Mutations in an antibody Fv designed against a molybdopterin synthase sulfur carrier subunit

The target was the molybdopterin synthase sulfur carrier subunit from a Calditrichota bacterium.

Target sequence: MKVKVLFFALGRELVGAEELEMTLPEGAKAAMLIERINEQYPRFRELPSYMIAVNMVFADSGTVLTSGDEVAIIPPVSGG

Starting Fv, numbered sequentially along each chain: VH: EVQLVESGGGLVQPKGSLKLSCAASGFTFSDYPMNWVRQAPGKGLEWVARIRAKRRNYVTYYADSVKDRFTISRDDSQSMLYLQMNNLKTEDTAMYYCVRGLPAYWGQGTSVTVSS VL: DIQMTQSPASLSASVGETVTITCRASGNIDKQLAWFQQKQGKSPQLLVYNADNLFDGVPSRFSGSGSGTQYSLKINSLQPEDFGSYYCQHTDEKLWTFGGGTKLEIK

Predicted structure:
């Protein structure tokens, strides 16, 4: 199955892209997506924290993905 | 830091019109969905409208209570969110908040009073 | 559309106590729920997203839980700064729906 990954703020800098297309096994969770990103873009581990949203609704690493999902990796804006 | 500053509130007569503005800073405005949420005096929060980000073609959604009277819009080049309010009613009296989605960050609000 | 029923509408508690606020959704919302704190005269601030994820900078004495139609916000060892109003919110890609609110007052 194919999903689109969106990066924001520092996440874009560490990956070098605003978005990527990822191919995952059927029934894969967001955790597997994160693992694949870390494998292909080792600097992504430098991101201290982030939230996951699927189709613009907050989710977590245990969320099961489906084909055509849009997965956003959103670093929080701390303090302010 | 994320900052959202609303303006354009005031006193207006029933059936009148008012346009609210929200100036955004501290984030890439065009990447985020934006919302208006209102709170009548002494009451709870009521979602009013949403406009999605540029990559979602700026699709809009409205609460039934304001549909066909209110129009949400944005100008990404100026990092501005707007709410055009037409045919205002006394029940539209509220503090109006500009709210970013993903995650929710709130402005300070701008007050709208609809009274004869 | 999903309706959110929040209870209690008001609550009195002392500093150091533990309180729980609940939200019931009219249908399954699959943890698509956030909690907000609003202090008097201020705008709301995010505490919890996705039912049980604590937002950055929020003290660990706050926690969210629940699934399906039933959700709770728990505040352990209340501090003076915790008094105010609390709202749950169902988040959807189209619509937002807020609970009616809970006013937490010092006893």
């Amino acid at each position: 199955m194919k999903v689109k990954v969106l990066f924001f703020a520092l996440g874009r800098e560490l990956v070098g892209a605003e978005e990527l297309e990822m191919t995952l096994p059927e029934g894969a969770k967001a955790a597997m997506l994160i693992e694949r990103i870390n494998e292909q873009y080792p600097r992504f581990r430098e991101l201290p924290s982030y939230m996951i949203a699927v189709n613009m609704v907050f989710a977590d690493s245990g969320t099961v993905l489906t084909s055509g999902d849009e997965v956003a990796i959103i670093p929080p804006v701390s303090g302010g | 830091e994320v900052q959202l500053v609303e303006s354009g509130g005031g006193l207006v007569q029933p059936k009148g019109s008012l346009k609210l503005s929200c100036a955004a800073s501290g984030f890439t405005f065009s990447d985020y969905p934006m919302n208006w949420v209102r709170q009548a005096p002494g009451k709870g929060l009521e979602w009013v409208a949403r406009i999605r980000a540029k990559r979602r073609n700026y699709v809009t959604y409205y609460a039934d209570s304001v549909k066909d009277r209110f129009t949400i819009s944005r100008d990404d080049s100026q990092s501005m969110l707007y709410l055009q309010m037409n045919n205002l009613k006394t029940e539209d009296t509220a503090m109006y908040y500009c709210v970013r989605g993903l995650p929710a960050y709130w402005g300070q609000g701008t007050s709208v009073t609809v009274s004869s | 559309d999903i309706q959110m029923t929040q209870s209690p509408a008001s609550l009195s508690a002392s500093v150091g106590e533990t309180v729980t606020i609940t939200c019931r959704a009219s249908g399954n919302i699959d943890k698509q729920l956030a909690w907000f704190q609003q202090k008097q005269g201020k705008s709301p601030q995010l505490l919890v997203y996705n039912a049980d994820n604590l937002f950055d900078g929020v003290p660990s004495r706050f926690s969210g839980s629940g699934s399906g139609t039933q959700y709770s916000l728990k505040i352990n060892s209340l501090q003076p700064e915790d008094f105010g109003s609390y709202y749950c919110q169902h988040t959807d890609e189209k619509l937002w729906t807020f609970g009616g609110g809970t006013k937490l007052e010092i006893k």

All structures and binding changes described here were computational predictions rather than experimental observations.

The first variant, with lysine in place of heavy Arg56 (CDR-H2) and glutamate in place of heavy Ala104 (CDR-H3), was far superior to the starting design by the score and became the running best. Lys56 kept the salt bridge to target Glu70, while Glu104 lay against target Phe58, where alanine had made no lasting contact. Heavy Pro33, Leu102 and Tyr105 gained target Met56, Val57 and Val77, respectively, although heavy Leu102 and Pro103 lost other packing. Neither mutation could be credited alone.

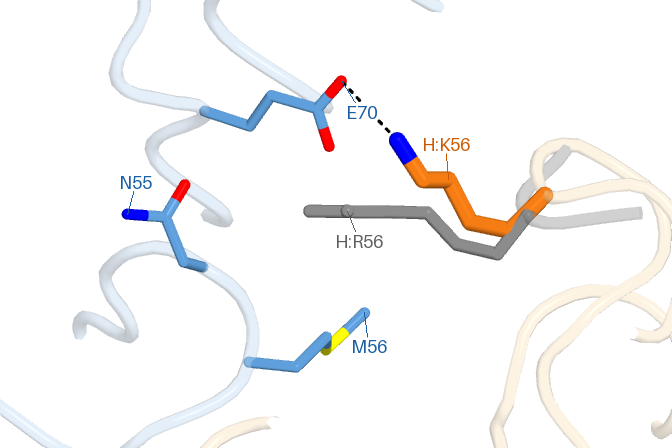
Lysine (orange) in place of heavy Arg56 (gray), with target Asn55, Met56 and Glu70 (blue). The close-ups each come from a single predicted structure, whose polar contacts are dashed; the text follows the consensus of the predictions, so the two can differ.

Leucines in place of light Asn50 (CDR-L2) and light Glu93 (CDR-L3) gave a variant inferior to the running best. Leu50 still touched target Phe58 and Ala59, but met Asp60 without the former hydrogen bond. A nonpolar group beside that carboxylate was probably unfavorable, even though light Asn53 took up a bond to it. Light position 93 remained peripheral.

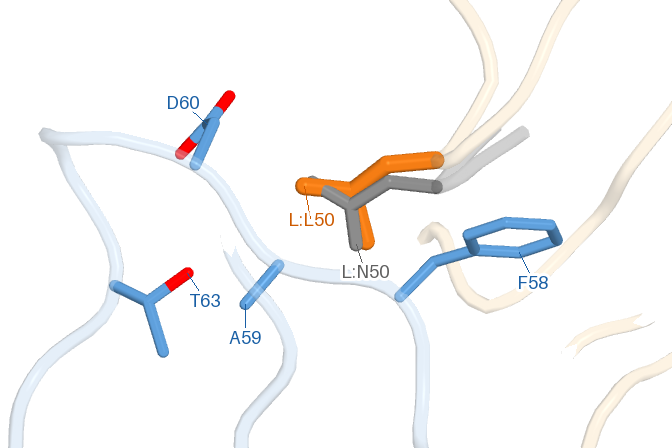
Leucine in place of light Asn50, with target Phe58, Ala59, Asp60 and Thr63.

With arginine in place of heavy Leu102 (CDR-H3) and glutamate in place of light Asp52 (CDR-L2), the design was far inferior by the score. Leu102 had rested on target Met56, Val57 and Phe58, a hydrophobic patch presumably ill suited to a charge, and Glu52 retained the negative charge that had sat near target Asp60. The new complex could not be modelled reliably.

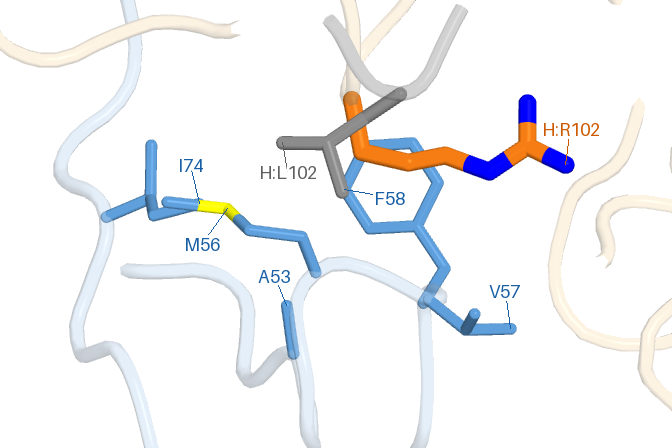
Arginine in place of heavy Leu102, overlaid on the earlier pose, with target Ala53, Met56, Val57, Phe58 and Ile74.

Another variant combined arginine in place of heavy Tyr105 (CDR-H3), asparagine in place of light Tyr49 (framework) and leucine in place of light Asn50. It scored as inferior. Arg105 only grazed target Val77, which the tyrosine had covered, Asn49 lost target Met51, and Leu50 again gave up the hydrogen bond to target Asp60. Any of these losses could have contributed.

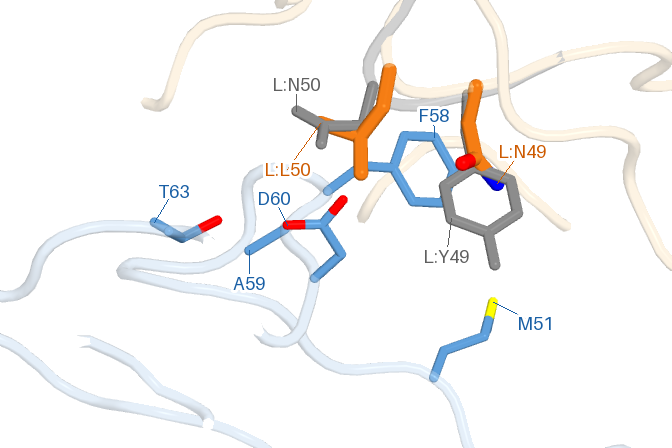
Leucine and asparagine in place of light Asn50 and Tyr49, with target Met51, Phe58, Ala59, Asp60 and Thr63.

Isoleucine in place of heavy Pro103 (CDR-H3), tested alone, was far inferior. Proline had only brushed target Phe58, whereas isoleucine reached Met51, Phe58, Ile74 and Pro76. However, heavy Leu102 exchanged target Val57 and Phe58 for Ile74, and heavy Glu104 also left Phe58. The added packing apparently came at the expense of the neighboring loop residues.

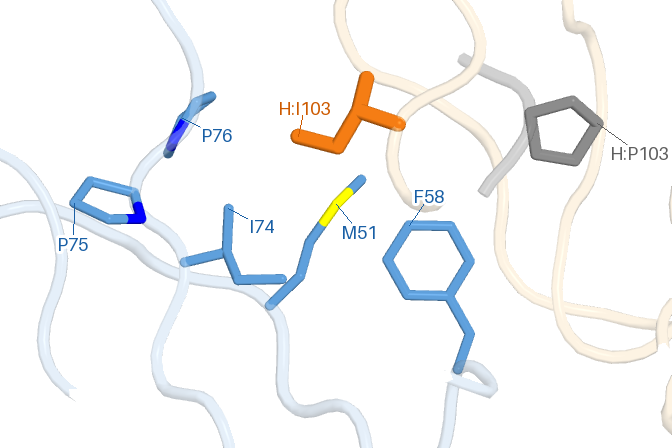
Isoleucine in place of heavy Pro103, with the earlier binder overlaid on the new pose beside target Met51, Phe58, Ile74, Pro75 and Pro76.

Tyrosine in place of heavy Asp31 (CDR-H1) proved inferior by the score. The ring preserved contact with target Phe8, but a hydrogen bond to target Glu18 replaced the salt bridge to Arg12, suggesting that the charge pair was worth more.

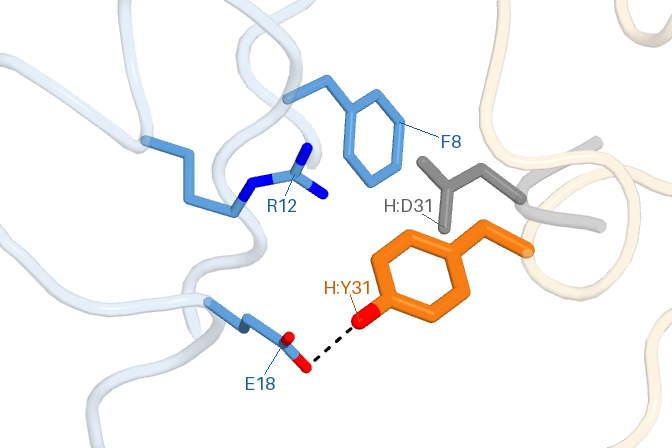
Tyrosine in place of heavy Asp31, with target Phe8, Arg12 and Glu18.

Pairing valine in place of heavy Pro103 with methionine in place of light Tyr49 produced a far inferior variant. Both new side chains lay against target Met51 and Phe58, as Tyr49 had, so the contacts did not explain the decline. The loop may have tolerated β-branched residues such as valine and isoleucine poorly.

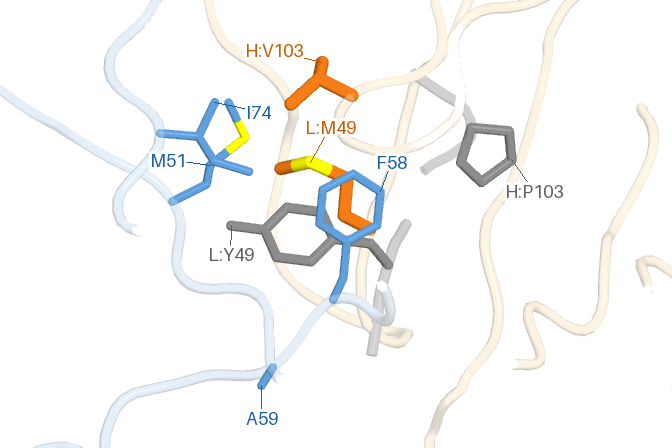
Methionine in place of light Tyr49 and valine in place of heavy Pro103, with target Met51, Phe58, Ala59 and Ile74.

Phenylalanine in place of heavy Tyr32 (CDR-H1) was about level with the running best and was not retained. The ring stayed on target Phe8 and also reached Ile74, so the hydroxyl appeared to matter little.

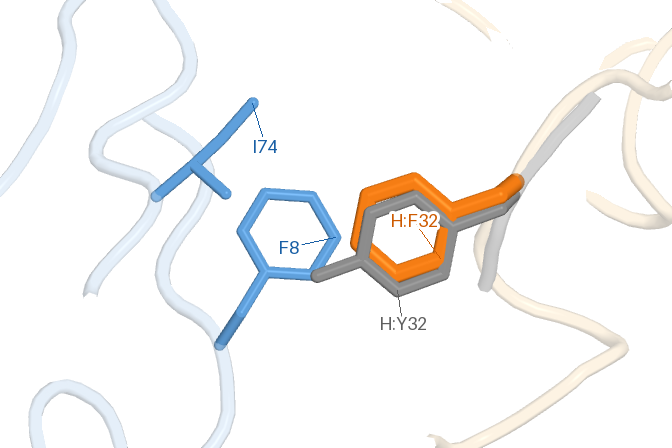
Phenylalanine in place of heavy Tyr32, with target Phe8 and Ile74.

Glycine in place of light Asp30 (CDR-L1) was superior by the score and joined the running best. Neither residue made persistent contact with the target, and the only contact change, light Asn50 leaving target Phe58, offered no explanation. Removing a charge or freeing the backbone may have helped indirectly.

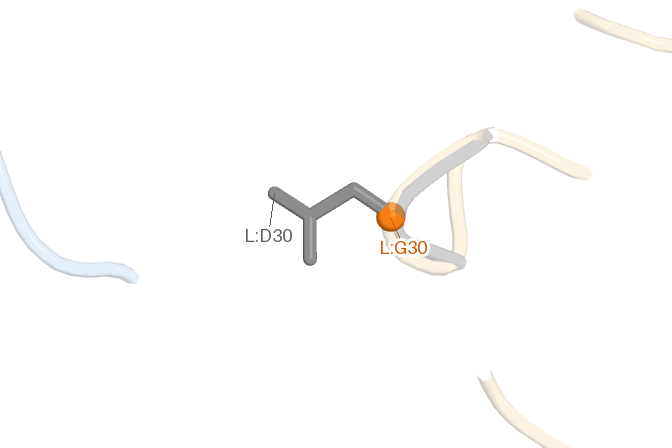
Glycine in place of light Asp30, with no target residue near enough to draw.

A variant carrying leucine in place of heavy Arg50 (CDR-H2), leucine in place of light Phe55 (CDR-L2) and alanine in place of light Asp92 (CDR-L3) was far inferior. Light Leu55 scarcely reached target Met51, on which the larger ring had rested. The other mutated positions had been marginal contacts, but heavy Leu102 lost target Val57 and heavy Glu104 lost Phe58. New packing elsewhere seemingly did not compensate.

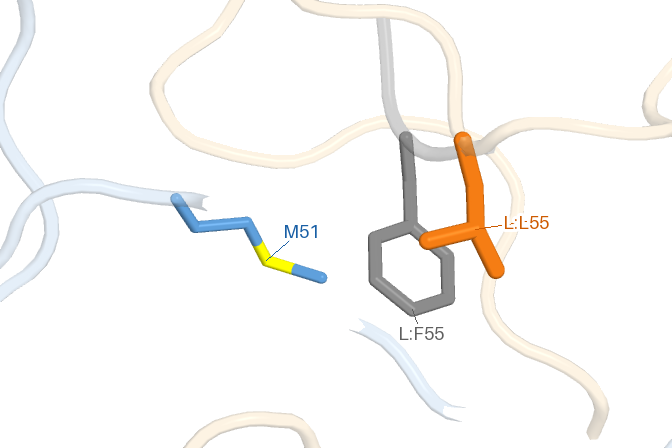
Leucine in place of light Phe55, with target Met51.

Isoleucine in place of heavy Asp31 was combined with phenylalanines in place of heavy Arg100 (CDR-H3) and light Tyr49. By the score, the result was far inferior. No dependable binding arrangement emerged, leaving the cause uncertain, although isoleucine could not have preserved the salt bridge to target Arg12. Arg100 had only skimmed target Ile74.

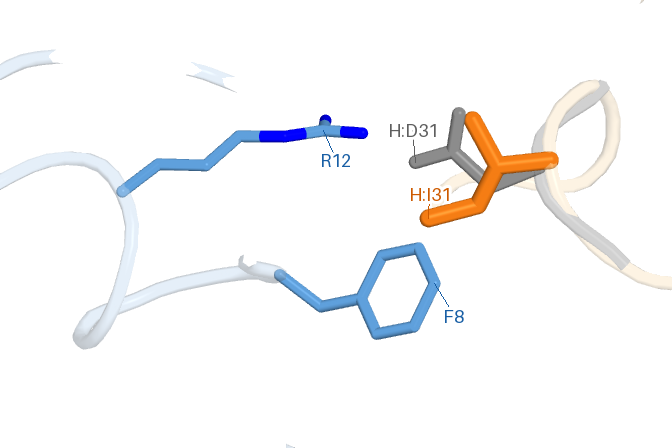
Isoleucine in place of heavy Asp31, overlaid on the earlier pose, with target Phe8 and Arg12.

Glutamine in place of heavy Arg52 (CDR-H2), tyrosine in place of heavy Pro103 and valine in place of light Thr91 (CDR-L3) together were superior, and all were carried into the running best. Unlike proline, Tyr103 both lay firmly against target Phe58 and hydrogen-bonded to its backbone. The nonpolar Val91 settled on target Val57, which threonine had only grazed and heavy Leu102 now released. Heavy position 52 had no stable contact before or after. The new interactions plausibly helped, but no mutation was isolated.

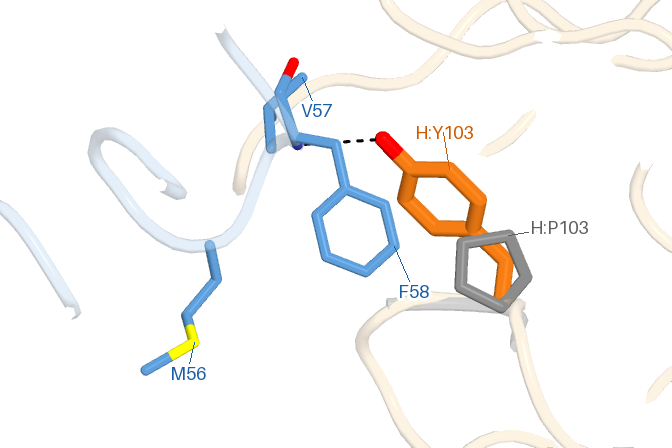
Tyrosine in place of heavy Pro103, with target Met56, Val57 and Phe58.

With isoleucine in place of light Tyr49 and serine in place of light Asn53 (CDR-L2), the design was inferior by the score. Ile49 still met target Met51 and Phe58, and Ser53 remained at the edge of target Asp60, so the contacts gave no clear reason.

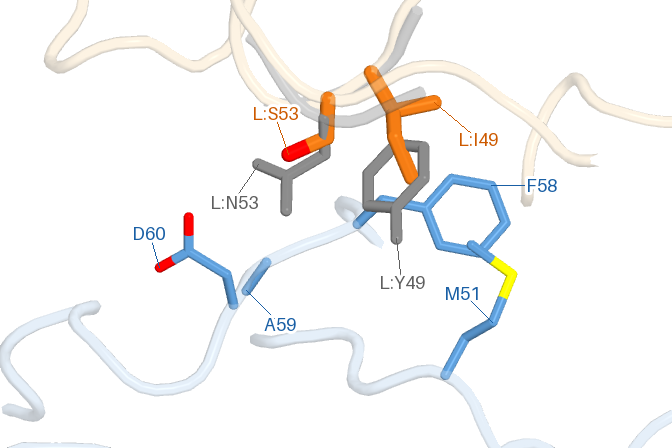
Isoleucine and serine in place of light Tyr49 and Asn53, with target Met51, Phe58, Ala59 and Asp60.

Tyrosine in place of heavy Arg55 (CDR-H2), together with leucine in place of heavy Tyr103, scored as far inferior. Although close to the positive target Lys4, Arg55 had lain on target Leu6 and formed salt bridges with Glu19 and Glu70. The variant could not be placed with confidence, but tyrosine lacked the charge for those bridges and leucine had no side-chain group to bond to the target backbone.

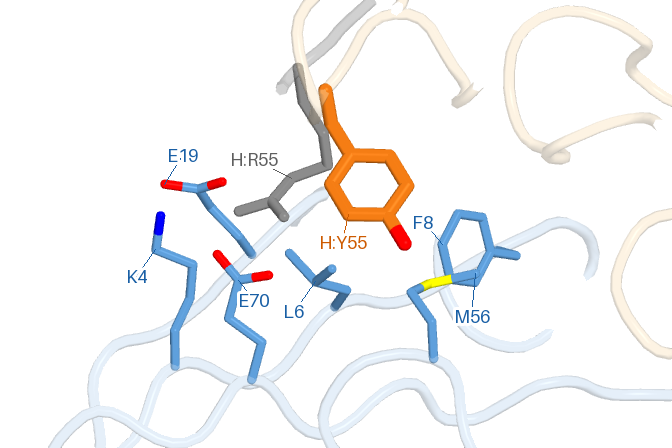
Tyrosine in place of heavy Arg55, with target Lys4, Leu6, Phe8, Glu19, Met56 and Glu70.

On its own, phenylalanine in place of heavy Pro33 (CDR-H1) made the design far inferior. Both residues contacted target Met56, so contacts alone did not account for this. The compact, rigid proline may have supported the loop's shape.

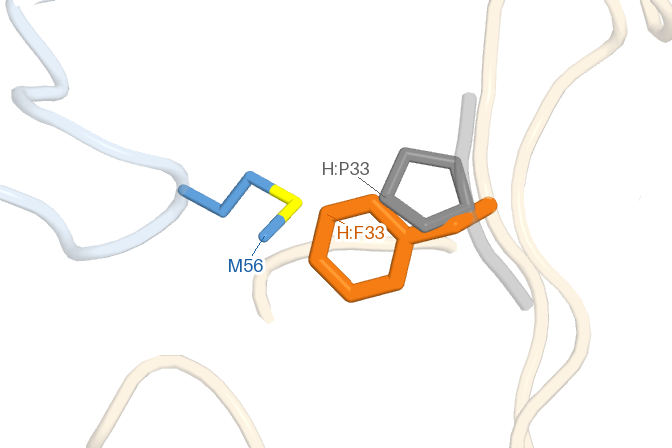
Phenylalanine in place of heavy Pro33, with target Met56.

Serine in place of heavy Arg50 and glutamine in place of heavy Glu104 yielded a variant far inferior by the score. Ser50 lost the faint contact with target Met56, and Gln104 hardly reached target Phe58. The Fv shifted, with heavy Leu102 leaving Phe58, heavy Val2 leaving target Val77, and heavy Tyr103 losing its backbone hydrogen bond while gaining target Met51 and Pro76. Either original residue may have helped to position CDR-H3.

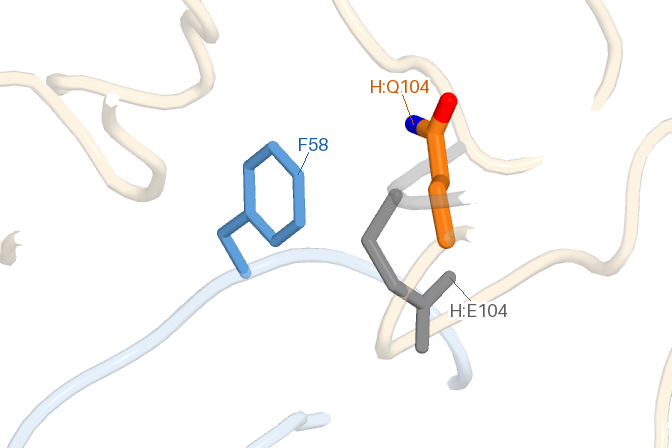
Glutamine in place of heavy Glu104, with target Phe58.

Phenylalanines in place of heavy Arg55 and light Gln32 (CDR-L1), with glutamine in place of light Glu93, were far inferior to the running best. The mutations removed the charge paired with target Glu19 and Glu70 and enlarged a residue that had rested on target Val57. Either change might have been responsible, but the modelled complex was too uncertain to interpret.

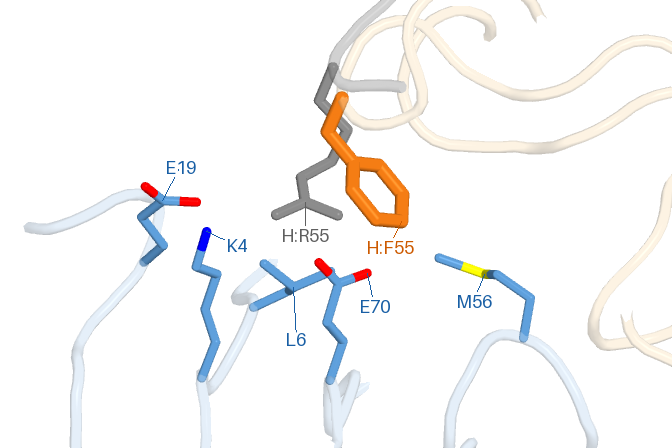
Phenylalanine in place of heavy Arg55, overlaid on the earlier pose, with target Lys4, Leu6, Glu19, Met56 and Glu70.

The best design overall carried heavy Gln52, Lys56, Tyr103 and Glu104 with light Gly30 and Val91. It was far superior to the starting design by the score, and its interface was predicted with confidence.

Final Fv: VH: EVQLVESGGGLVQPKGSLKLSCAASGFTFSDYPMNWVRQAPGKGLEWVARIQAKRKNYVTYYADSVKDRFTISRDDSQSMLYLQMNNLKTEDTAMYYCVRGLYEYWGQGTSVTVSS VL: DIQMTQSPASLSASVGETVTITCRASGNIGKQLAWFQQKQGKSPQLLVYNADNLFDGVPSRFSGSGSGTQYSLKINSLQPEDFGSYYCQHVDEKLWTFGGGTKLEIK

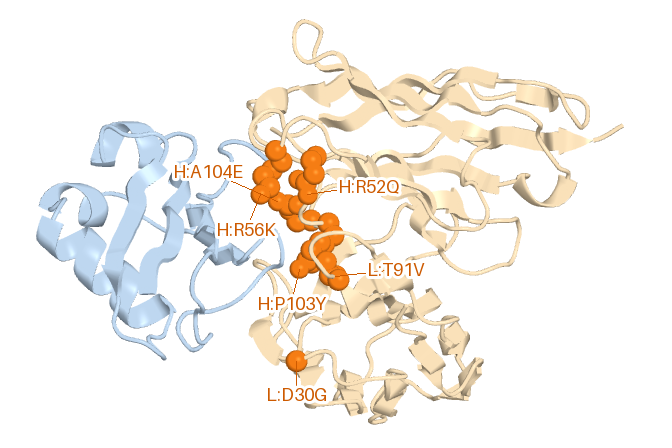
The final complex, with the target pale blue, the binder pale orange and the mutated side chains as orange spheres.

Overall, the predictions favored a binder that covered the target's hydrophobic surface at Met51, Met56, Val57, Phe58 and Ile74. Heavy Leu102, Tyr103 and Glu104 formed the center, combining packing with a hydrogen bond to the target backbone. Around them, the preferred designs had a compact proline at heavy 33, a small nonpolar residue at light 91, and aromatic rings at light 49 and 55, heavy 32 and heavy 105. At the rim, they had an acid at heavy 31 for target Arg12, basic residues at heavy 55 and 56 for the target Glu19 and Glu70 patch, and a hydrogen-bond donor at light 50 for target Asp60. The predictions disfavored variants that removed these polar partners, replaced heavy Arg50, or put a charge at heavy 102, a bulky ring at heavy 33 or a branched aliphatic residue at heavy 103, although many of these changes were tested only in combination.